Shaping a minibinder for the SIRV coat protein

A phenylalanine sits near the start of a helix in the SIRV coat protein, our target. Around it lie small polar residues and leucines, with arginines and lysines farther along the surface. We approach this site with a helical minibinder of 92 residues. Every structure here is computed, and every change in binding is a model's judgment of a predicted interface, never a measurement.

Target: MQTNVPKFTAVAEQVSAVLSQYGITGPNRAIYQGFGLKVARALNRLGGGPALVNMINGLKAYYISAFNANPTVLDAVTDIITGSPTGYVSGGSGHHHHHH

Starting binder: MSEEEKKDEEYIEEIKEIIEELIEVEPSPEVVATARNYILEDIKVMSKKAKKELLEIVEELIDEVEEEGEESEEKEAVKRLLKYIRKVLRSQ

Initially, the binder's first helix lies against target Phe8 and Thr9, and its second reaches target Arg29, Gln33 and Leu37. Swaps are always in the binder, and each trial modifies the incumbent, the best design so far.

1. Swapping Leu22 to Phe, Pro27 to Ile and Glu30 to Asp is likely a major setback. In the incumbent, Leu22 rests on target Phe8, the loop residue Pro27 meets target Thr9, and Glu30 pairs with target Arg29. The variant cannot be placed reliably, so we cannot tell which change does the harm.

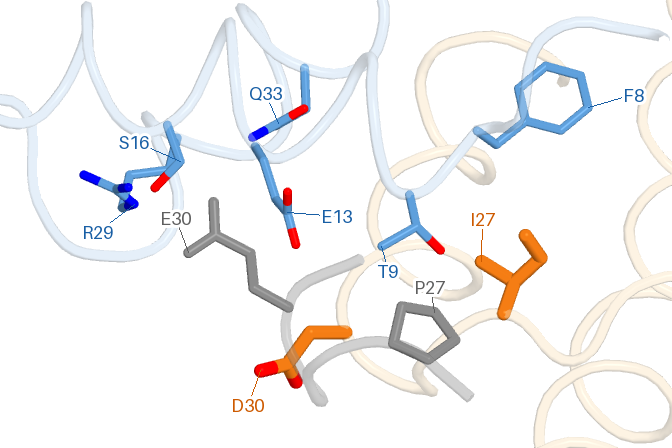
Glu30 to Asp and Pro27 to Ile near target Thr9 and Arg29, with old side chains gray, new ones orange and target residues blue. Only one of the repeated predictions is pictured each time, with dashes for its possible hydrogen bonds; the text goes by what most predictions agree on, which may be fewer bonds.

2. The binder bearing Val31 to Ile and Thr34 to Val is predicted to stick better than the incumbent. Both sit in the second helix. Ile31 keeps the same partners, while Val34, trading a hydroxyl for a methyl, adds target Phe8, Leu37 and Tyr88 as the binder shifts. Better nonpolar packing plausibly outweighs a lost salt bridge between Glu14 and target Arg41. We keep both.

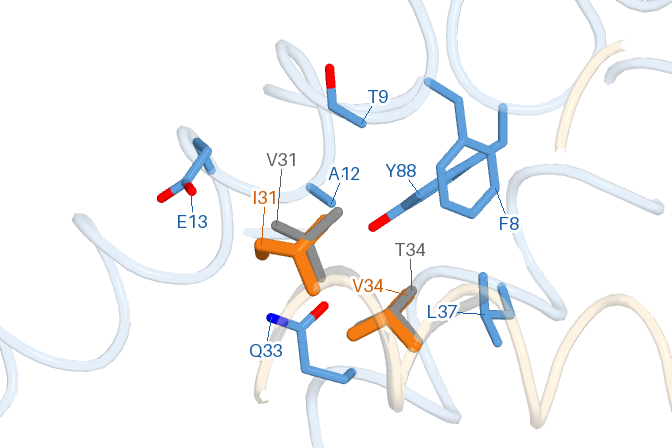
Val31 to Ile and Thr34 to Val near target Phe8, Ala12 and Leu37, with the earlier binder overlaid on the variant's pose.

3. With Glu17 to Asp, Val25 to Lys and Asp42 to Gln, the binder is expected to bind less tightly. In the first helix, position 17 only grazes the target, and position 25 loses its hold on target Pro6. Gln42, in the second, reduces a salt bridge with target Arg41 to a hydrogen bond. The binder also shifts, costing Glu21 and Ile31 contacts, so blame is hard to assign.

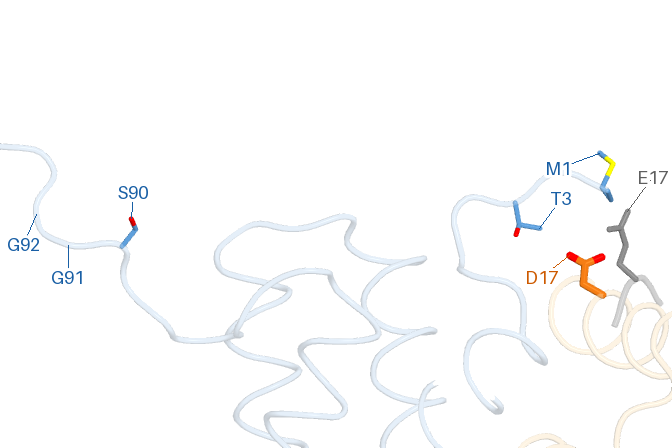
Glu17 to Asp near target Thr3 and Ser90.

4. Predicted binding strength for the Glu14 to Leu and Ile31 to Leu variant seems lower than the incumbent's. Position 14, on the first helix, makes only glancing contact either way. Leu31 gains target Phe8 but leaves Thr9 and Glu13, and the binder slips off target Pro6. Isoleucine's branching may fit better here.

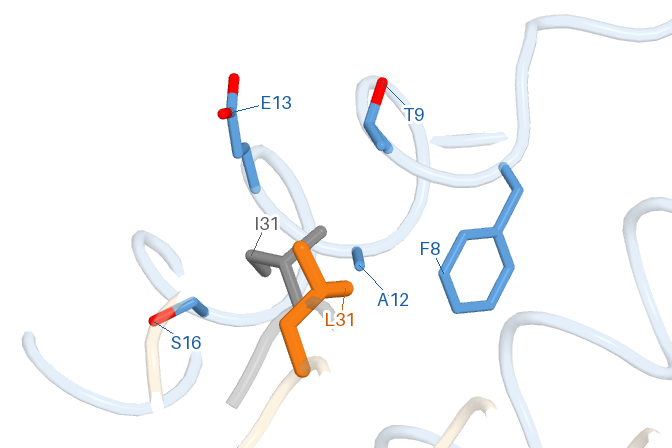
Ile31 to Leu near target Phe8, Thr9, Ala12 and Glu13.

5. Swapping Glu3 to Leu, Lys6 to Leu and Val25 to Lys is likely an improvement. Positions 3 and 6, in the binder's opening loop, previously held nothing steadily. Now Leu3 meets target Leu59, and Leu6 lies along target Arg41 and Arg45, whose stems offer nonpolar surface. Lys25 hydrogen-bonds to target Thr9, and in the shifted pose Glu4 and Glu14 pair with those arginines. The broader interface probably explains the gain, and all three swaps stay.

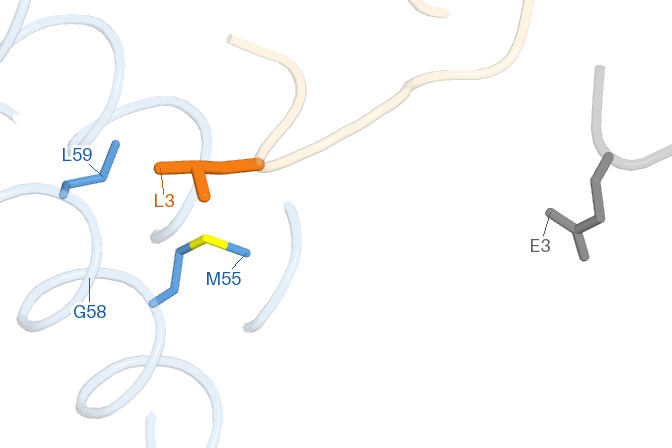
Glu3 to Leu near target Met55 and Leu59, with the earlier binder overlaid on the variant's pose.

6. The binder bearing Tyr11 to Val, Glu30 to Asp and Tyr38 to His is predicted to stick far worse than the incumbent. Tyr11, in the first helix, was only brushing the target, and His38, in the second, preserves the tyrosine's contacts with target Leu37 and Arg41. Asp30, however, loses target Ser16 and Arg29, suggesting that the shorter acid cannot reach.

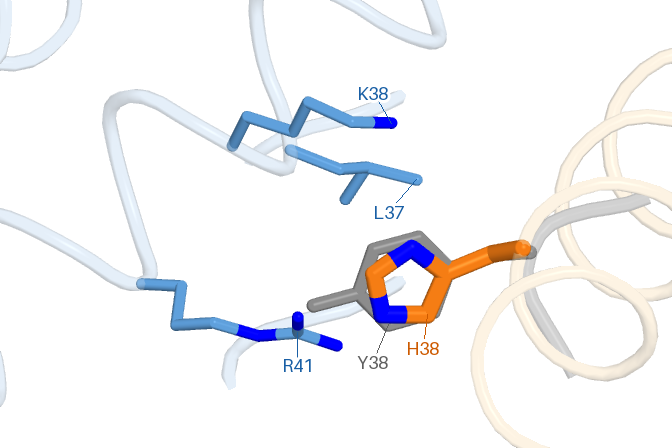
Tyr38 to His beside target Leu37, Lys38 and Arg41.

7. With Glu4 to Met, Tyr11 to Met and Glu41 to Lys, the binder is expected to bind less tightly. Met4 exchanges a salt bridge to target Arg45 for packing that includes target Met55, while Met11 holds nothing. Lys41, in the second helix, breaks the pairing with target Lys38. Making the binder more positive probably suits this basic patch poorly.

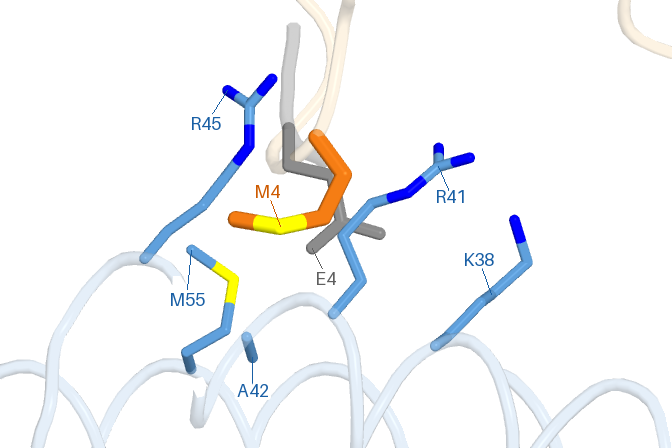
Glu4 to Met among target Ala42, Arg45 and Met55.

8. Predicted binding strength for the Met1 to Ser, Glu21 to Thr and Leu22 to Pro variant seems far lower than the incumbent's. No dependable complex emerges. Met1 had touched target Tyr62, and Glu21 had hydrogen-bonded to the backbone of target Phe8 and Thr9. Threonine may be too short for that job, and proline probably disrupts the first helix.

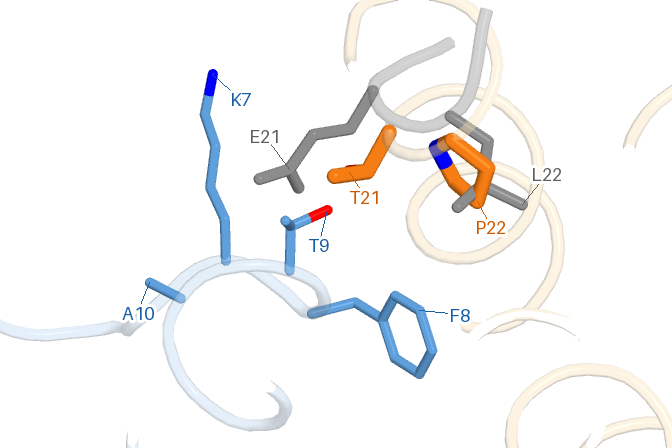
Glu21 to Thr and Leu22 to Pro near target Phe8 and Thr9.

9. Swapping Glu4 to Ser and Ala35 to Ile is likely a wash. Ser4 gives up the bridge to target Arg45. In the second helix, the bulkier Ile35 contacts target Thr9 instead of Phe8, which loses binder Leu22 and Val34 but gains Tyr38. These changes may roughly cancel, and the incumbent stands.

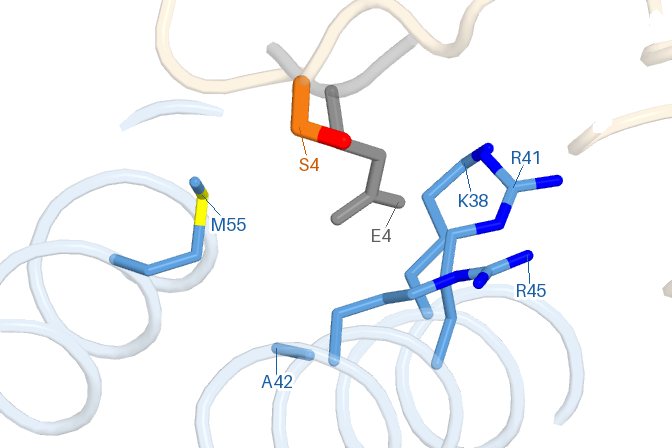
Glu4 to Ser near target Arg41 and Arg45.

10. The binder bearing Leu3 to Phe, Glu14 to Lys and Leu22 to Tyr is predicted to stick far worse than the incumbent. Its placement is uncertain, so we can only infer why. Lys14 puts a positive charge where glutamate paired with target Arg41, and the new rings may crowd target Leu59 and Phe8.

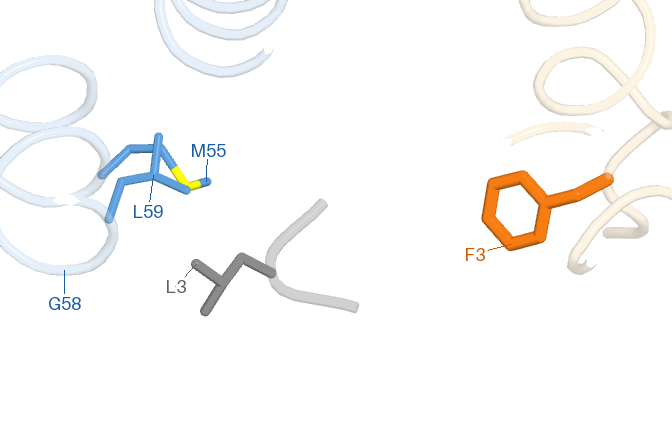
Leu3 to Phe near target Met55 and Leu59, with the variant overlaid on the earlier design's pose.

11. With Glu5 to Lys, Glu21 to Arg and Val34 to Ile, the binder is expected to bind much less tightly. Position 5, in the loop, stays unengaged, and Ile34 loses target Leu37. Arg21 forfeits the hydrogen bonds to target Phe8 and Thr9. That makes chemical sense: exposed backbone amides at a helix's start need an acceptor, and arginine is a donor.

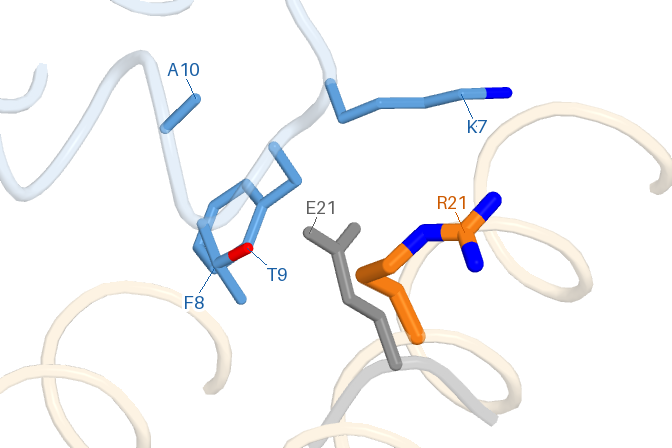
Glu21 to Arg beside target Phe8 and Thr9.

12. Predicted binding strength for the Glu21 to His and Ala35 to Gly variant seems far lower than the incumbent's. His21 leans on target Lys7 and Thr9 without the glutamate's hydrogen bonds. Gly35, lacking a methyl, scarcely reaches target Phe8. Both losses plausibly loosen the same small region.

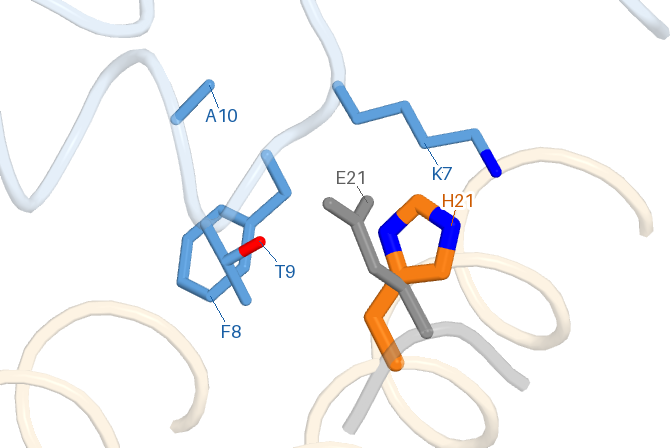
Glu21 to His beside target Lys7, Phe8 and Thr9.

13. Swapping Ala35 to Ser, Tyr38 to Leu and Asp42 to Gln is likely a major setback. The model finds no convincing arrangement. Ser35 would bring a hydroxyl against target Phe8, while the other swaps remove a hydrogen bond and a salt bridge to target Arg41. Any of these could contribute.

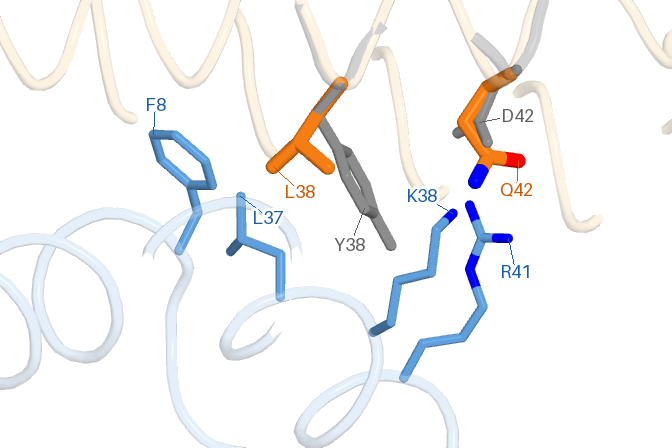
Tyr38 to Leu and Asp42 to Gln near target Leu37 and Arg41, with the variant overlaid on the earlier design's pose.

14. The binder bearing Lys7 to Glu, Glu21 to Asp and Leu22 to Val is predicted to stick better than the incumbent. Asp21 preserves the hydrogen bonds to target Phe8 and Thr9, Val22 still meets that ring, and position 7 remains unengaged. The contacts leave the gain unexplained, though extra negative charge may help. All three swaps carry forward.

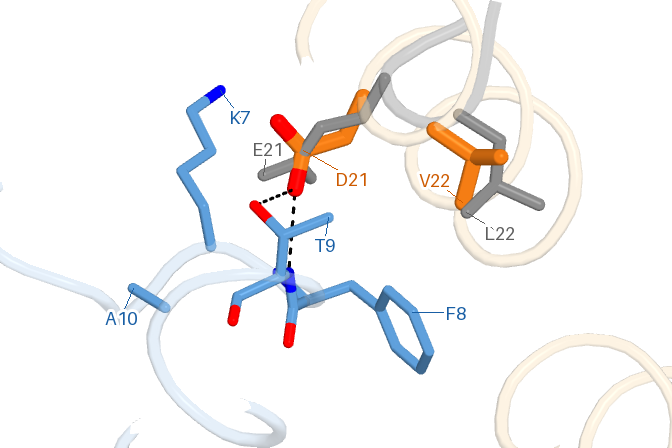
Glu21 to Asp and Leu22 to Val beside target Phe8 and Thr9.

15. With Ser2 to Leu, Glu30 to Gln and Asp42 to Tyr, the binder is expected to bind much less tightly. Position 2, in the loop, holds nothing either way. Gln30 loses target Arg29, and Tyr42 offers target Arg41 a hydrogen bond in place of a salt bridge, while Tyr38 loses its own bond there. Gln30 has glutamate's length, which suggests that charge matters too.

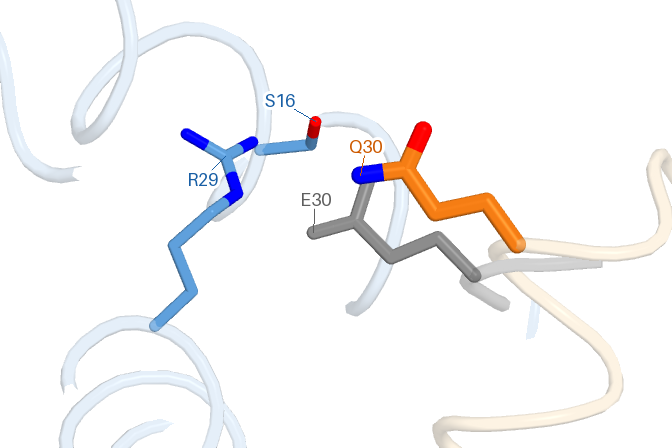
Glu30 to Gln near target Ser16 and Arg29.

16. Predicted binding strength for the Glu14 to Trp and Val34 to Leu variant seems lower than the incumbent's. Leu34 keeps the valine's partners. Trp14 lies against target Arg41 and Asn44 but sacrifices a salt bridge. Binder Glu4 picks up that arginine, apparently without making up the difference.

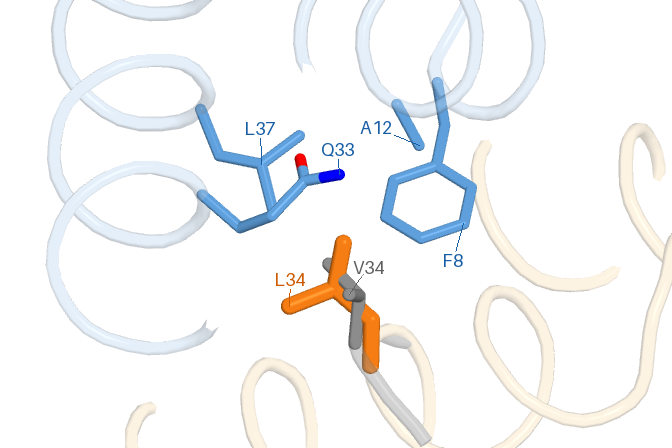
Val34 to Leu among target Phe8, Gln33 and Leu37.

17. Swapping Glu17 to Asp and Asp42 to Gln is likely an improvement. Position 17 has no steady partner, and Gln42 again turns the salt bridge with target Arg41 into a hydrogen bond. The benefit may arise in the opening loop, where Leu3 gains target Tyr62 and Glu4 gains target Met55. We keep both swaps, which fared poorly alongside another in trial 3, on a different background.

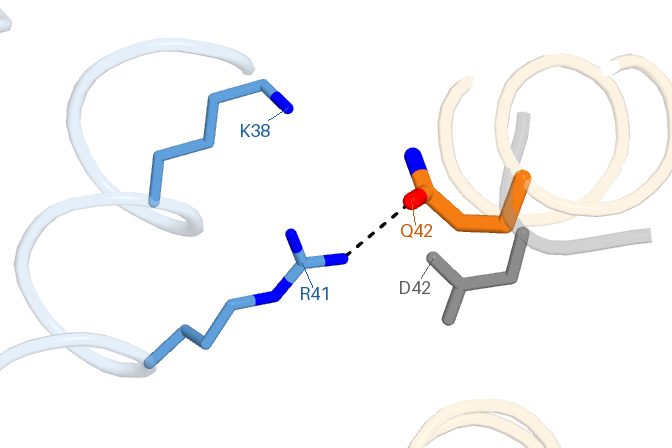
Asp42 to Gln near target Lys38 and Arg41.

18. The binder bearing Met1 to Leu and Tyr38 to Arg is predicted to stick far worse than the incumbent. Leu1 loses a faint touch on target Tyr62, and Leu3 comes away from target Leu59 and Tyr62. Arg38 still meets target Leu37, but replaces a hydrogen bond with positive charge beside target Lys38 and Arg41, probably causing repulsion.

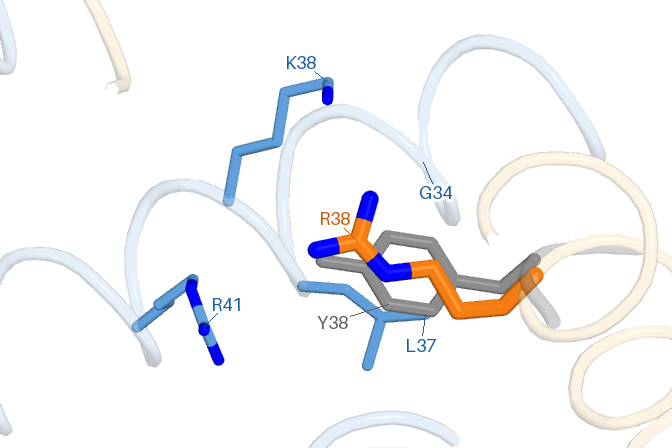
Tyr38 to Arg beside target Leu37, Lys38 and Arg41.

The best design is therefore that of trial 17, which includes the swaps from trials 2, 5 and 14. It has a confidently modelled interface and is predicted to bind far better than the starting binder.

Final binder: MSLEELEDEEYIEEIKDIIEDVIEKEPSPEIVAVARNYILEQIKVMSKKAKKELLEIVEELIDEVEEEGEESEEKEAVKRLLKYIRKVLRSQ

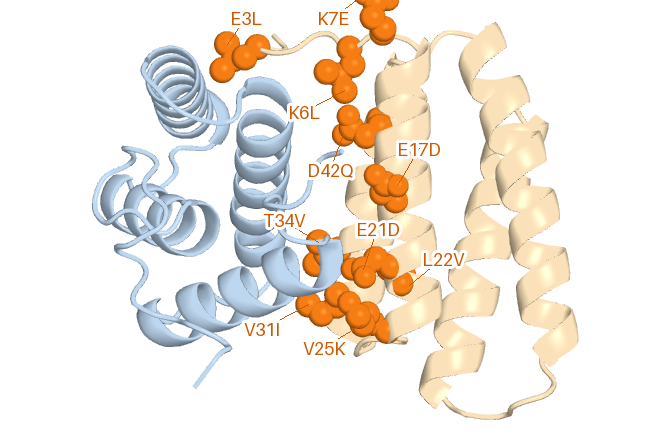
The whole final complex, with the target pale blue, the binder pale orange and side chains that differ from the start as orange spheres.

So what does this target want? Because the swaps came in groups, the advice for each position is an inference. The predictions favor surrounding target Phe8 with modest nonpolar side chains: binder Ile18, Val22, Ile31, Val34 and Ala35. They favor an acid at binder position 21, preferably in the Asp21 and Val22 pairing, to accept hydrogen bonds from the backbone of target Phe8 and Thr9, and a full-length glutamate at 30 for target Arg29. Leucines at binder positions 3 and 6 extend the interface to target Leu59, Tyr62 and the arginine stems. Target Arg41 and Arg45 are well served by binder glutamates at 4, 10 and 14, with Tyr38 and Gln42 adding hydrogen bonds to the former.

The predictions argue against rings or proline at binder position 22, glycine or serine at 35, losing the acid at 21, shortening or neutralizing Glu30, and placing positive charge opposite target Lys38 and Arg41.